The binder covers a patch of helices and loops on a DUF433 domain-containing protein from the Bacteroidota/Chlorobiota group. Acidic side chains surround leucines and an isoleucine there, and the loops offer exposed backbone for hydrogen bonding.

Target sequence: MLTLSVVTPEKKKQIGLTDMNEWQKRITINPDQCGGRPCIRGLRIRVIDILDLLAAGLNQDEILDELPDLEKEDILAALKYASKKLDHPVIAA

Starting nanobody: QVQLVESGGGLVQAGGSLRLSCAASGSIDTNHLAGWYRQAPGKQRELVATIAKKDRLNYADSVKGRFTISRDNAKNTVYLQMNSLKPEDTAVYYCRHFYYSDGILTWYWGQGTQVTVSS

Every structure described here, and every gain, loss or draw, is a computed estimate rather than a measurement. Numbering runs sequentially along each chain, not by an antibody scheme. Mutated residues belong to the nanobody, and the partners they touch belong to the target. Each candidate is built on and compared with the template, the best design so far.

## Candidate 1: R56I and N58H

In CDR2, Arg56 lies against the target's Glu62 and forms a salt bridge with Asp65, while Asn58 hydrogen-bonds to the Ala56 backbone. The modelled interface improves, and this becomes the template. Ile56 keeps only the Glu62 contact, but His58 rests on Gly57 and Leu58 and hydrogen-bonds to Glu62 and the Gly57 backbone. A ring that both packs and bonds may outweigh the lost salt bridge.

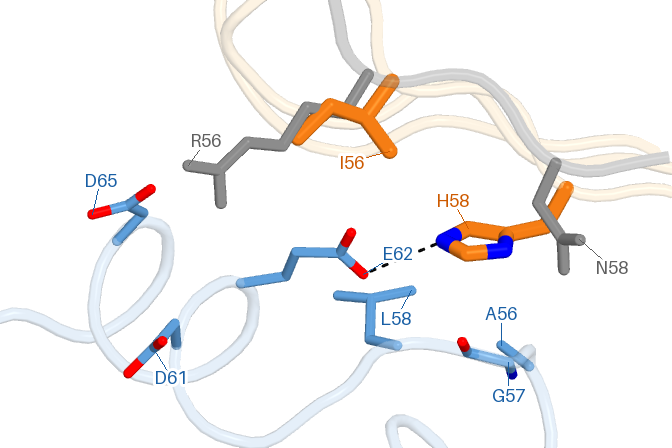
N58H and R56I near the target's Ala56, Gly57, Leu58, Glu62 and Asp65, with old side chains gray, new ones orange and target residues blue. In every panel, a dashed line is a polar contact in that particular model; the discussion ignores those that don't recur across predictions.

## Candidate 2: L33R and I56N

Leu33 of CDR1 touches Leu58 and Glu66, bonding to the latter through its own backbone; Ile56 leans on Glu62. The candidate comes out far behind in the prediction. Arg33 adds contact with Leu53 and Asn56 hydrogen-bonds to Glu62, but placing a charge among leucines is plausibly costly.

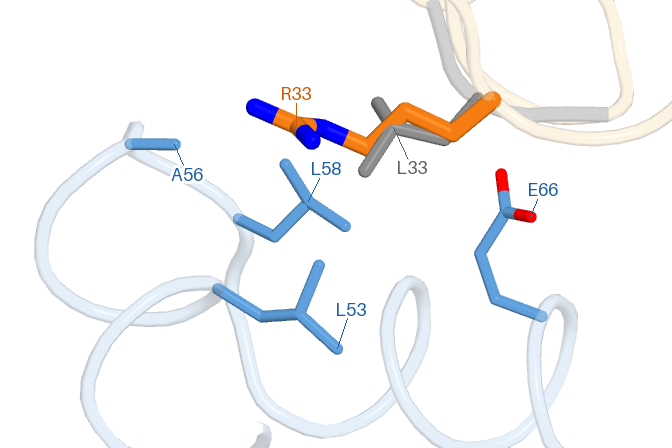
L33R beside the target's Leu53, Ala56, Leu58 and Glu66.

## Candidate 3: I56L and I104L

Ile56 contacts Glu62, and Ile104 of CDR3 contacts Arg44. Exchanging both for their isomer is predicted to weaken binding. The leucines keep the same partners, so the contacts leave this unexplained.

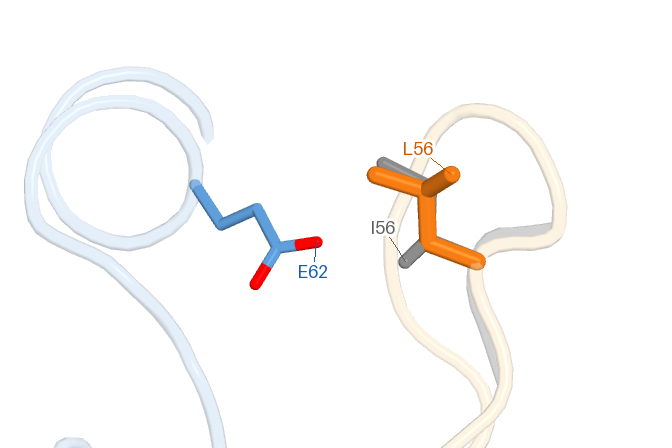
I56L next to the target's Glu62.

## Candidate 4: L33F and A52Y

Leu33 sits on Leu58 and Glu66, while Ala52 only grazes Glu66. The pair is predicted to be tolerated, without displacing the template. Phe33 touches Ala56 and Leu58; Tyr52 covers Leu58, Glu62 and Glu66, hydrogen-bonding to the last. The binder's Lys53 loses its hydrogen bonds to Asp65 and Glu66, so gains and losses may cancel.

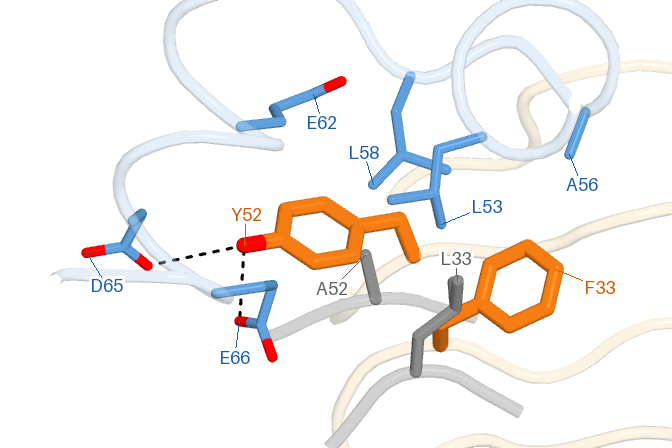
L33F and A52Y with the target's Leu53, Ala56, Leu58, Glu62, Asp65 and Glu66.

## Candidate 5: L33Y and H58I

Leu33 meets Leu58 and Glu66; His58 packs and hydrogen-bonds around Gly57 and Glu62. The prediction is essentially unchanged, and the template stays. Tyr33 spreads over Leu53, Ala56 and Leu58, perhaps offsetting the hydrogen bonds that Ile58 cannot make.

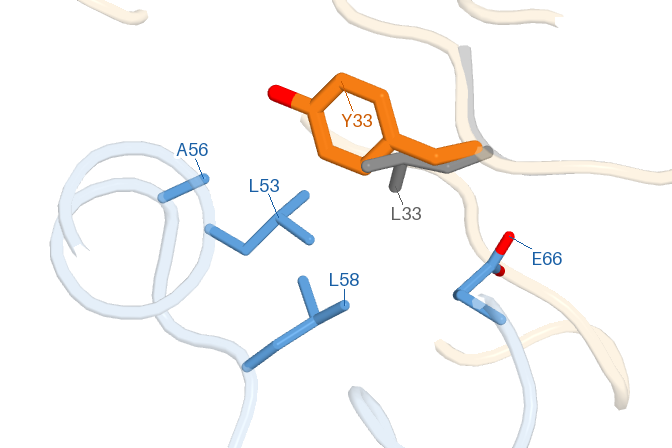
L33Y against the target's Leu53, Ala56, Leu58 and Glu66.

## Candidate 6: T50K and L105N

Thr50 brushes Ala56 and Leu58. Leu105 nestles against Ile45, Asp49 and Leu67 and pairs backbones with Arg44. The modelled interface deteriorates severely, and no reliable pose emerges. Either a bulky charge at 50 or lost hydrophobic packing at 105 could be responsible.

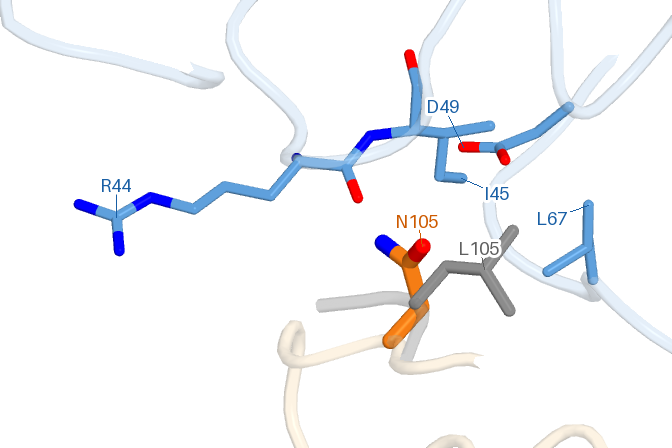
L105N laid onto the earlier design's pose, near the target's Arg44, Ile45, Asp49 and Leu67.

## Candidate 7: F98W and L105D

Phe98 lies on Leu53, Glu66 and Leu67, and Leu105 covers Ile45, Asp49 and Leu67. These mutations are predicted to be highly damaging. The pose shifts: Trp98 keeps both leucines, Asp105 turns to a salt bridge with Arg44, and the binder's Tyr100 leaves Ile45 and Leu67. The ion pair seems a poor substitute for that nonpolar packing.

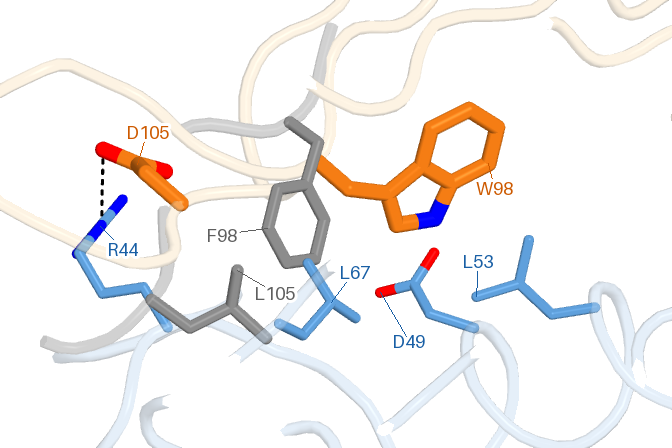
F98W and L105D, with the old binder laid onto the new pose, near the target's Arg44, Asp49, Leu53 and Leu67.

## Candidate 8: T50A and F98L

Thr50 makes glancing contact with Ala56 and Leu58, whereas Phe98 presses on Leu53, Glu66 and Leu67. The candidate comes out ahead in the prediction and becomes the template. Ala50 has no steady partner, and Leu98 only skims those of Phe98. The contacts do not explain the gain, though smaller side chains might ease crowding.

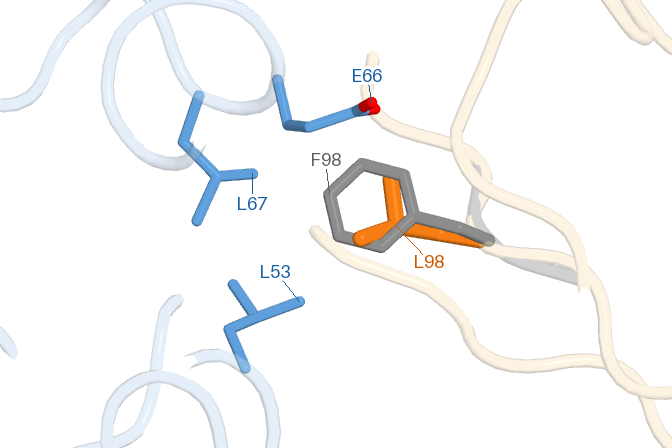
F98L facing the target's Leu53, Glu66 and Leu67.

## Candidate 9: H32K and H58W

His32 scarcely reaches Glu66; His58 bonds to Gly57 and Glu62 and touches Leu58. The modelled interface deteriorates. Lys32 gains a hydrogen bond to the Glu66 backbone, but Trp58 retains only packing on Gly57, and the gain apparently fails to cover that loss.

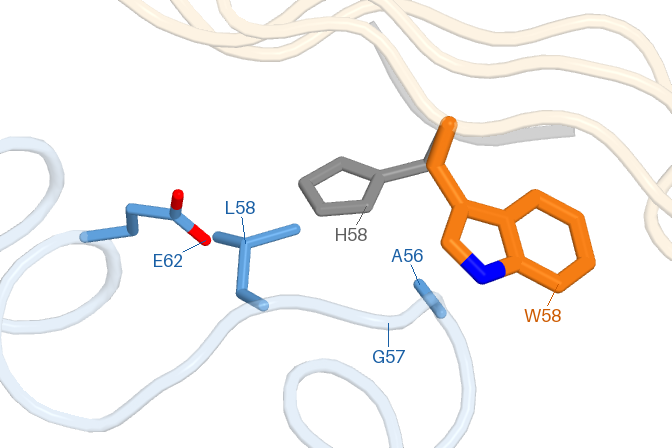
H58W beside the target's Ala56, Gly57, Leu58 and Glu62.

## Candidate 10: Y100H and L105Y

Tyr100 lies across Ile45, Leu67, Pro68 and Asp69, hydrogen-bonding to Asp69; Leu105 pairs backbones with Arg44. Predicted binding weakens sharply. Tyr105 takes over the contacts of Tyr100, leaving His100 without a steady partner, and the binder's positions 103 to 105 lose their hold on Arg44. Filling the tyrosine site from elsewhere appears to distort the loop.

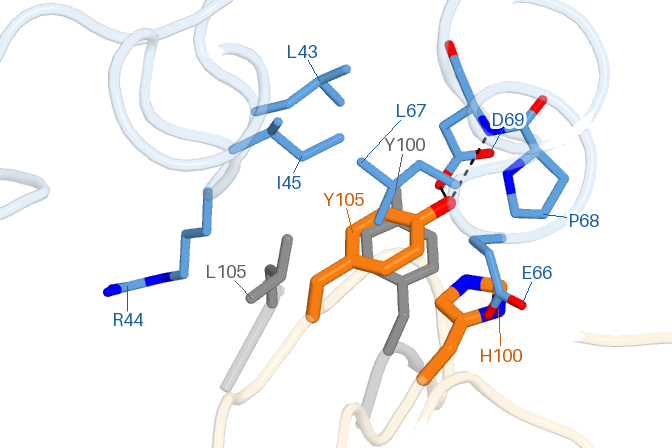
L105Y and Y100H near the target's Arg44, Ile45, Leu67, Pro68 and Asp69.

## Candidate 11: Y100F and G103R

Tyr100 hydrogen-bonds to Asp69, and Gly103 bonds backbone to backbone with Arg44. The prediction puts this candidate far behind. Phe100 preserves the ring's packing without the hydrogen bond; Arg103 keeps its backbone bond, touches Leu43 and forms a salt bridge with Asp69. The missing hydroxyl, the loss of glycine's flexibility, or both may be to blame.

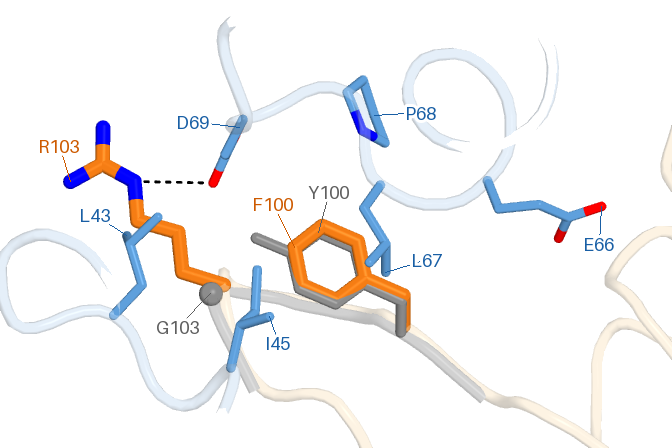
Y100F and G103R with the target's Leu43, Ile45, Leu67, Pro68 and Asp69.

## Candidate 12: Y100R and G103A

Tyr100 spans Ile45 and Leu67 to Asp69, while Gly103 holds the Arg44 backbone. The modelled interface deteriorates greatly. Arg100 makes only a salt bridge with Asp69, and both Ala103 and the binder's Leu105 lack the backbone bonds to Arg44. Charge pairing again seems unable to replace a close fit.

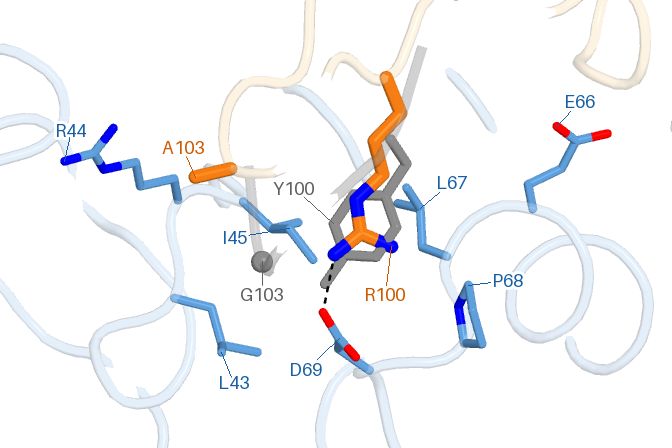
Y100R and G103A around the target's Arg44, Ile45, Leu67, Pro68 and Asp69.

## Candidate 13: H58K and G103E

His58 hydrogen-bonds to Gly57 and Glu62, and Gly103 to Arg44. This combination is predicted to weaken binding. Lys58 keeps the histidine's partners, now with a salt bridge to Glu62. Glu103 retains the backbone bond but brings negative charge close to Asp69, a likely source of repulsion.

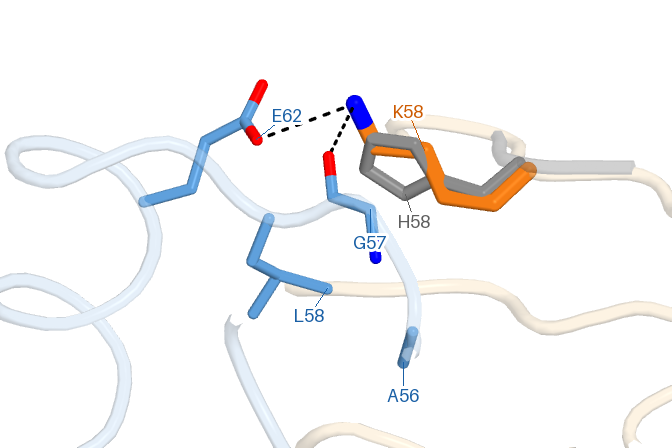
H58K near the target's Ala56, Gly57, Leu58 and Glu62.

## Candidate 14: L98G and Y100M

Leu98 lightly touches Leu53, Glu66 and Leu67, and Tyr100 occupies its site beside Pro68. The changes are predicted to be severely damaging. With no trustworthy pose, one can only suspect that losing the ring and loosening the backbone leave CDR3 poorly organized.

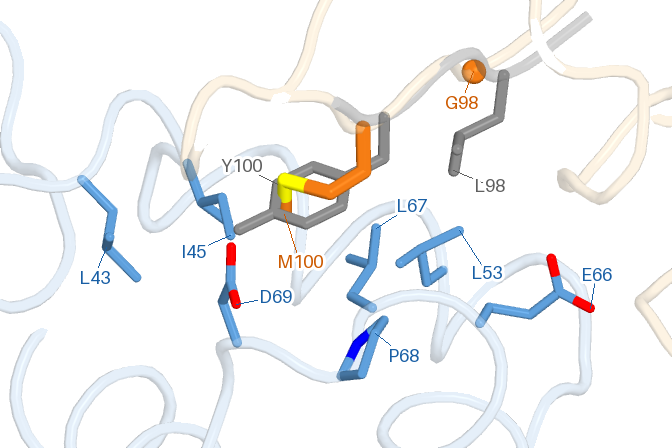
Y100M and L98G with the target's Ile45, Leu53, Leu67, Pro68 and Asp69.

## Candidate 15: G103E and L105F

Gly103 and Leu105 both bond to the Arg44 backbone, and Leu105 also touches Ile45, Asp49 and Leu67. The candidate falls far behind in the prediction. Both backbone bonds vanish, Phe105 loses Ile45, and Glu103 presses against Asp69. Extra bulk and like charges probably unseat the loop.

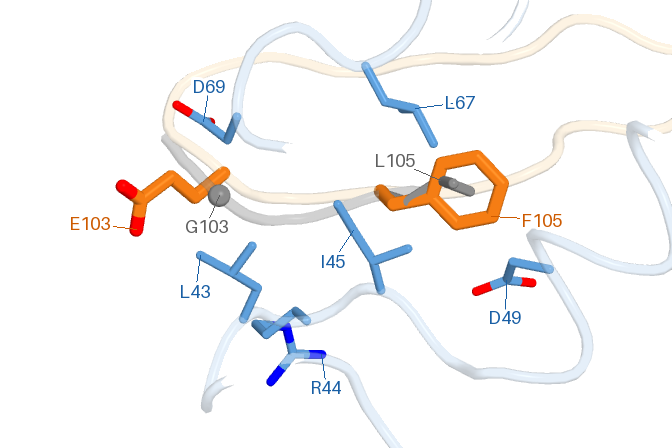
L105F and G103E near the target's Arg44, Ile45, Asp49, Leu67 and Asp69.

## Candidate 16: L33I and G103E

Leu33 rests on Leu58 and Glu66, and Gly103 pairs with Arg44. The modelled interface deteriorates. Ile33 keeps its partners and adds Leu53, but Glu103 again approaches Asp69, and positions 103 and 105 lose their bonds to Arg44. The glutamate is the likelier cause.

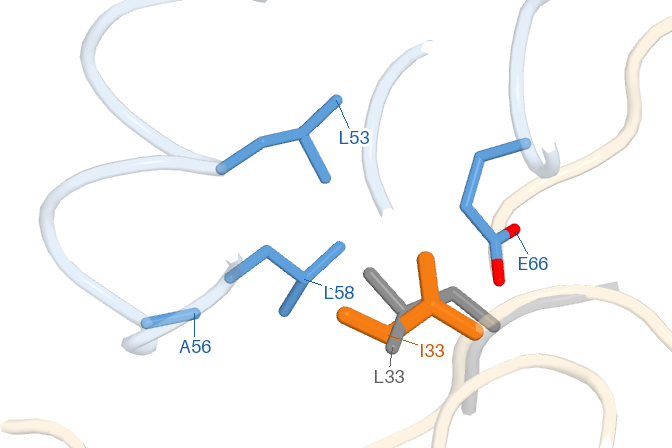
L33I against the target's Leu53, Ala56, Leu58 and Glu66.

## Candidate 17: R96W and G103K

Arg96 forms a salt bridge with Asp52, while Gly103 bonds to Arg44. Weaker binding is predicted. Lys103 preserves its backbone bond and reaches Leu43, but Trp96 finds no steady partner. Leaving Asp52 unpaired may account for part of the decline.

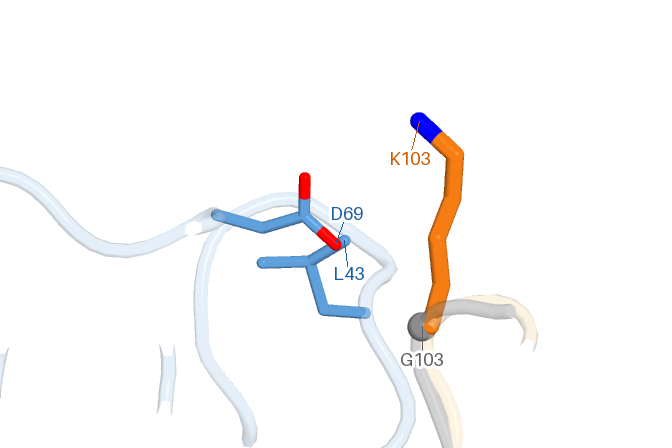
G103K between the target's Leu43 and Asp69.

## Candidate 18: L33H and W107R

Leu33 contacts Leu58 and Glu66; Trp107 lies on Leu53 and hydrogen-bonds to Asp49. The candidate comes out behind in the prediction. His33 keeps the same partners. Arg107 forms salt bridges with Asp49 and Asp52, but gives up Leu53 and nears the positive Arg46. The binder's Arg96 loses Asp52, suggesting that the two arginines compete.

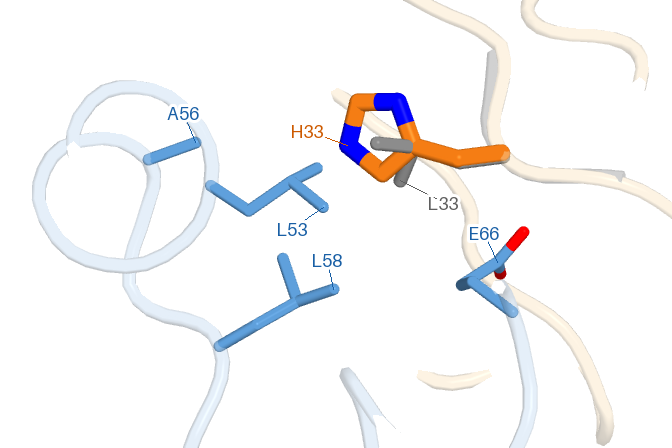
L33H beside the target's Leu53, Ala56, Leu58 and Glu66.

## Candidate 19: Y100G and L105N

Tyr100 and Leu105 together cover Ile45 and Leu67. The pair is predicted to be very damaging, and no dependable pose is found. Stripping both large side chains from this nonpolar patch probably removes the loop's anchor.

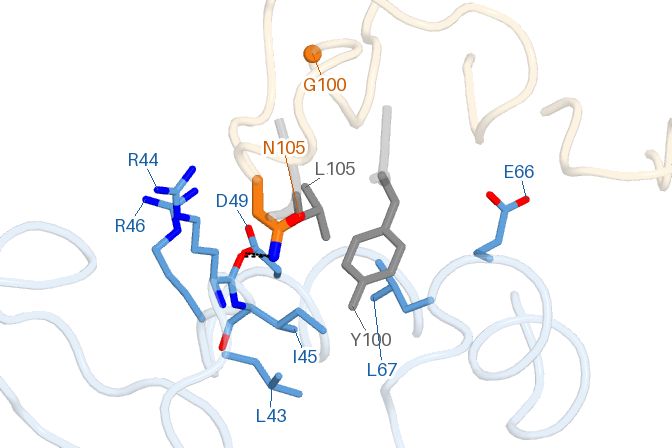
L105N and Y100G near the target's Arg44, Ile45, Asp49 and Leu67.

## What the target asks of a binder

The best design is candidate 8, which carries T50A, R56I, N58H and F98L. It has a confidently modelled interface and comes out far ahead of the starting nanobody in the prediction.

Final sequence: QVQLVESGGGLVQAGGSLRLSCAASGSIDTNHLAGWYRQAPGKQRELVAAIAKKDILHYADSVKGRFTISRDNAKNTVYLQMNSLKPEDTAVYYCRHLYYSDGILTWYWGQGTQVTVSS

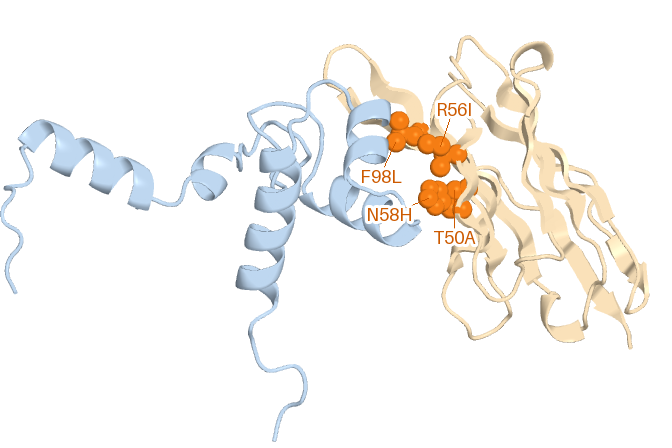
The final complex, with the target pale blue, the binder pale orange and side chains that differ from the start as orange spheres.

Because mutations came in pairs, the role of each position is inferred. Above all, the predictions favor keeping the binder's Tyr100 and Leu105 over the target's Ile45 and Leu67, with the tyrosine hydroxyl reaching Asp69. Every candidate that changes either falls far behind. They also favor glycine at 103, which joins Leu105 in binding the Arg44 backbone, along with Arg96 opposite Asp52 and Trp107 on Asp49 and Leu53.

Elsewhere, the models favor leucine or an uncharged aromatic such as phenylalanine or tyrosine at 33, modest nonpolar side chains at 50 and 98, isoleucine at 56, and a histidine at 58 that both packs and hydrogen-bonds. The binder's Lys53 and Lys54, never varied, engage Asp65.

The predictions argue against charge among the target's leucines, an acid near Asp69, and bulk that disturbs the backbone pairing with Arg44. Acidic as this surface is, no candidate that adds a salt bridge comes out ahead.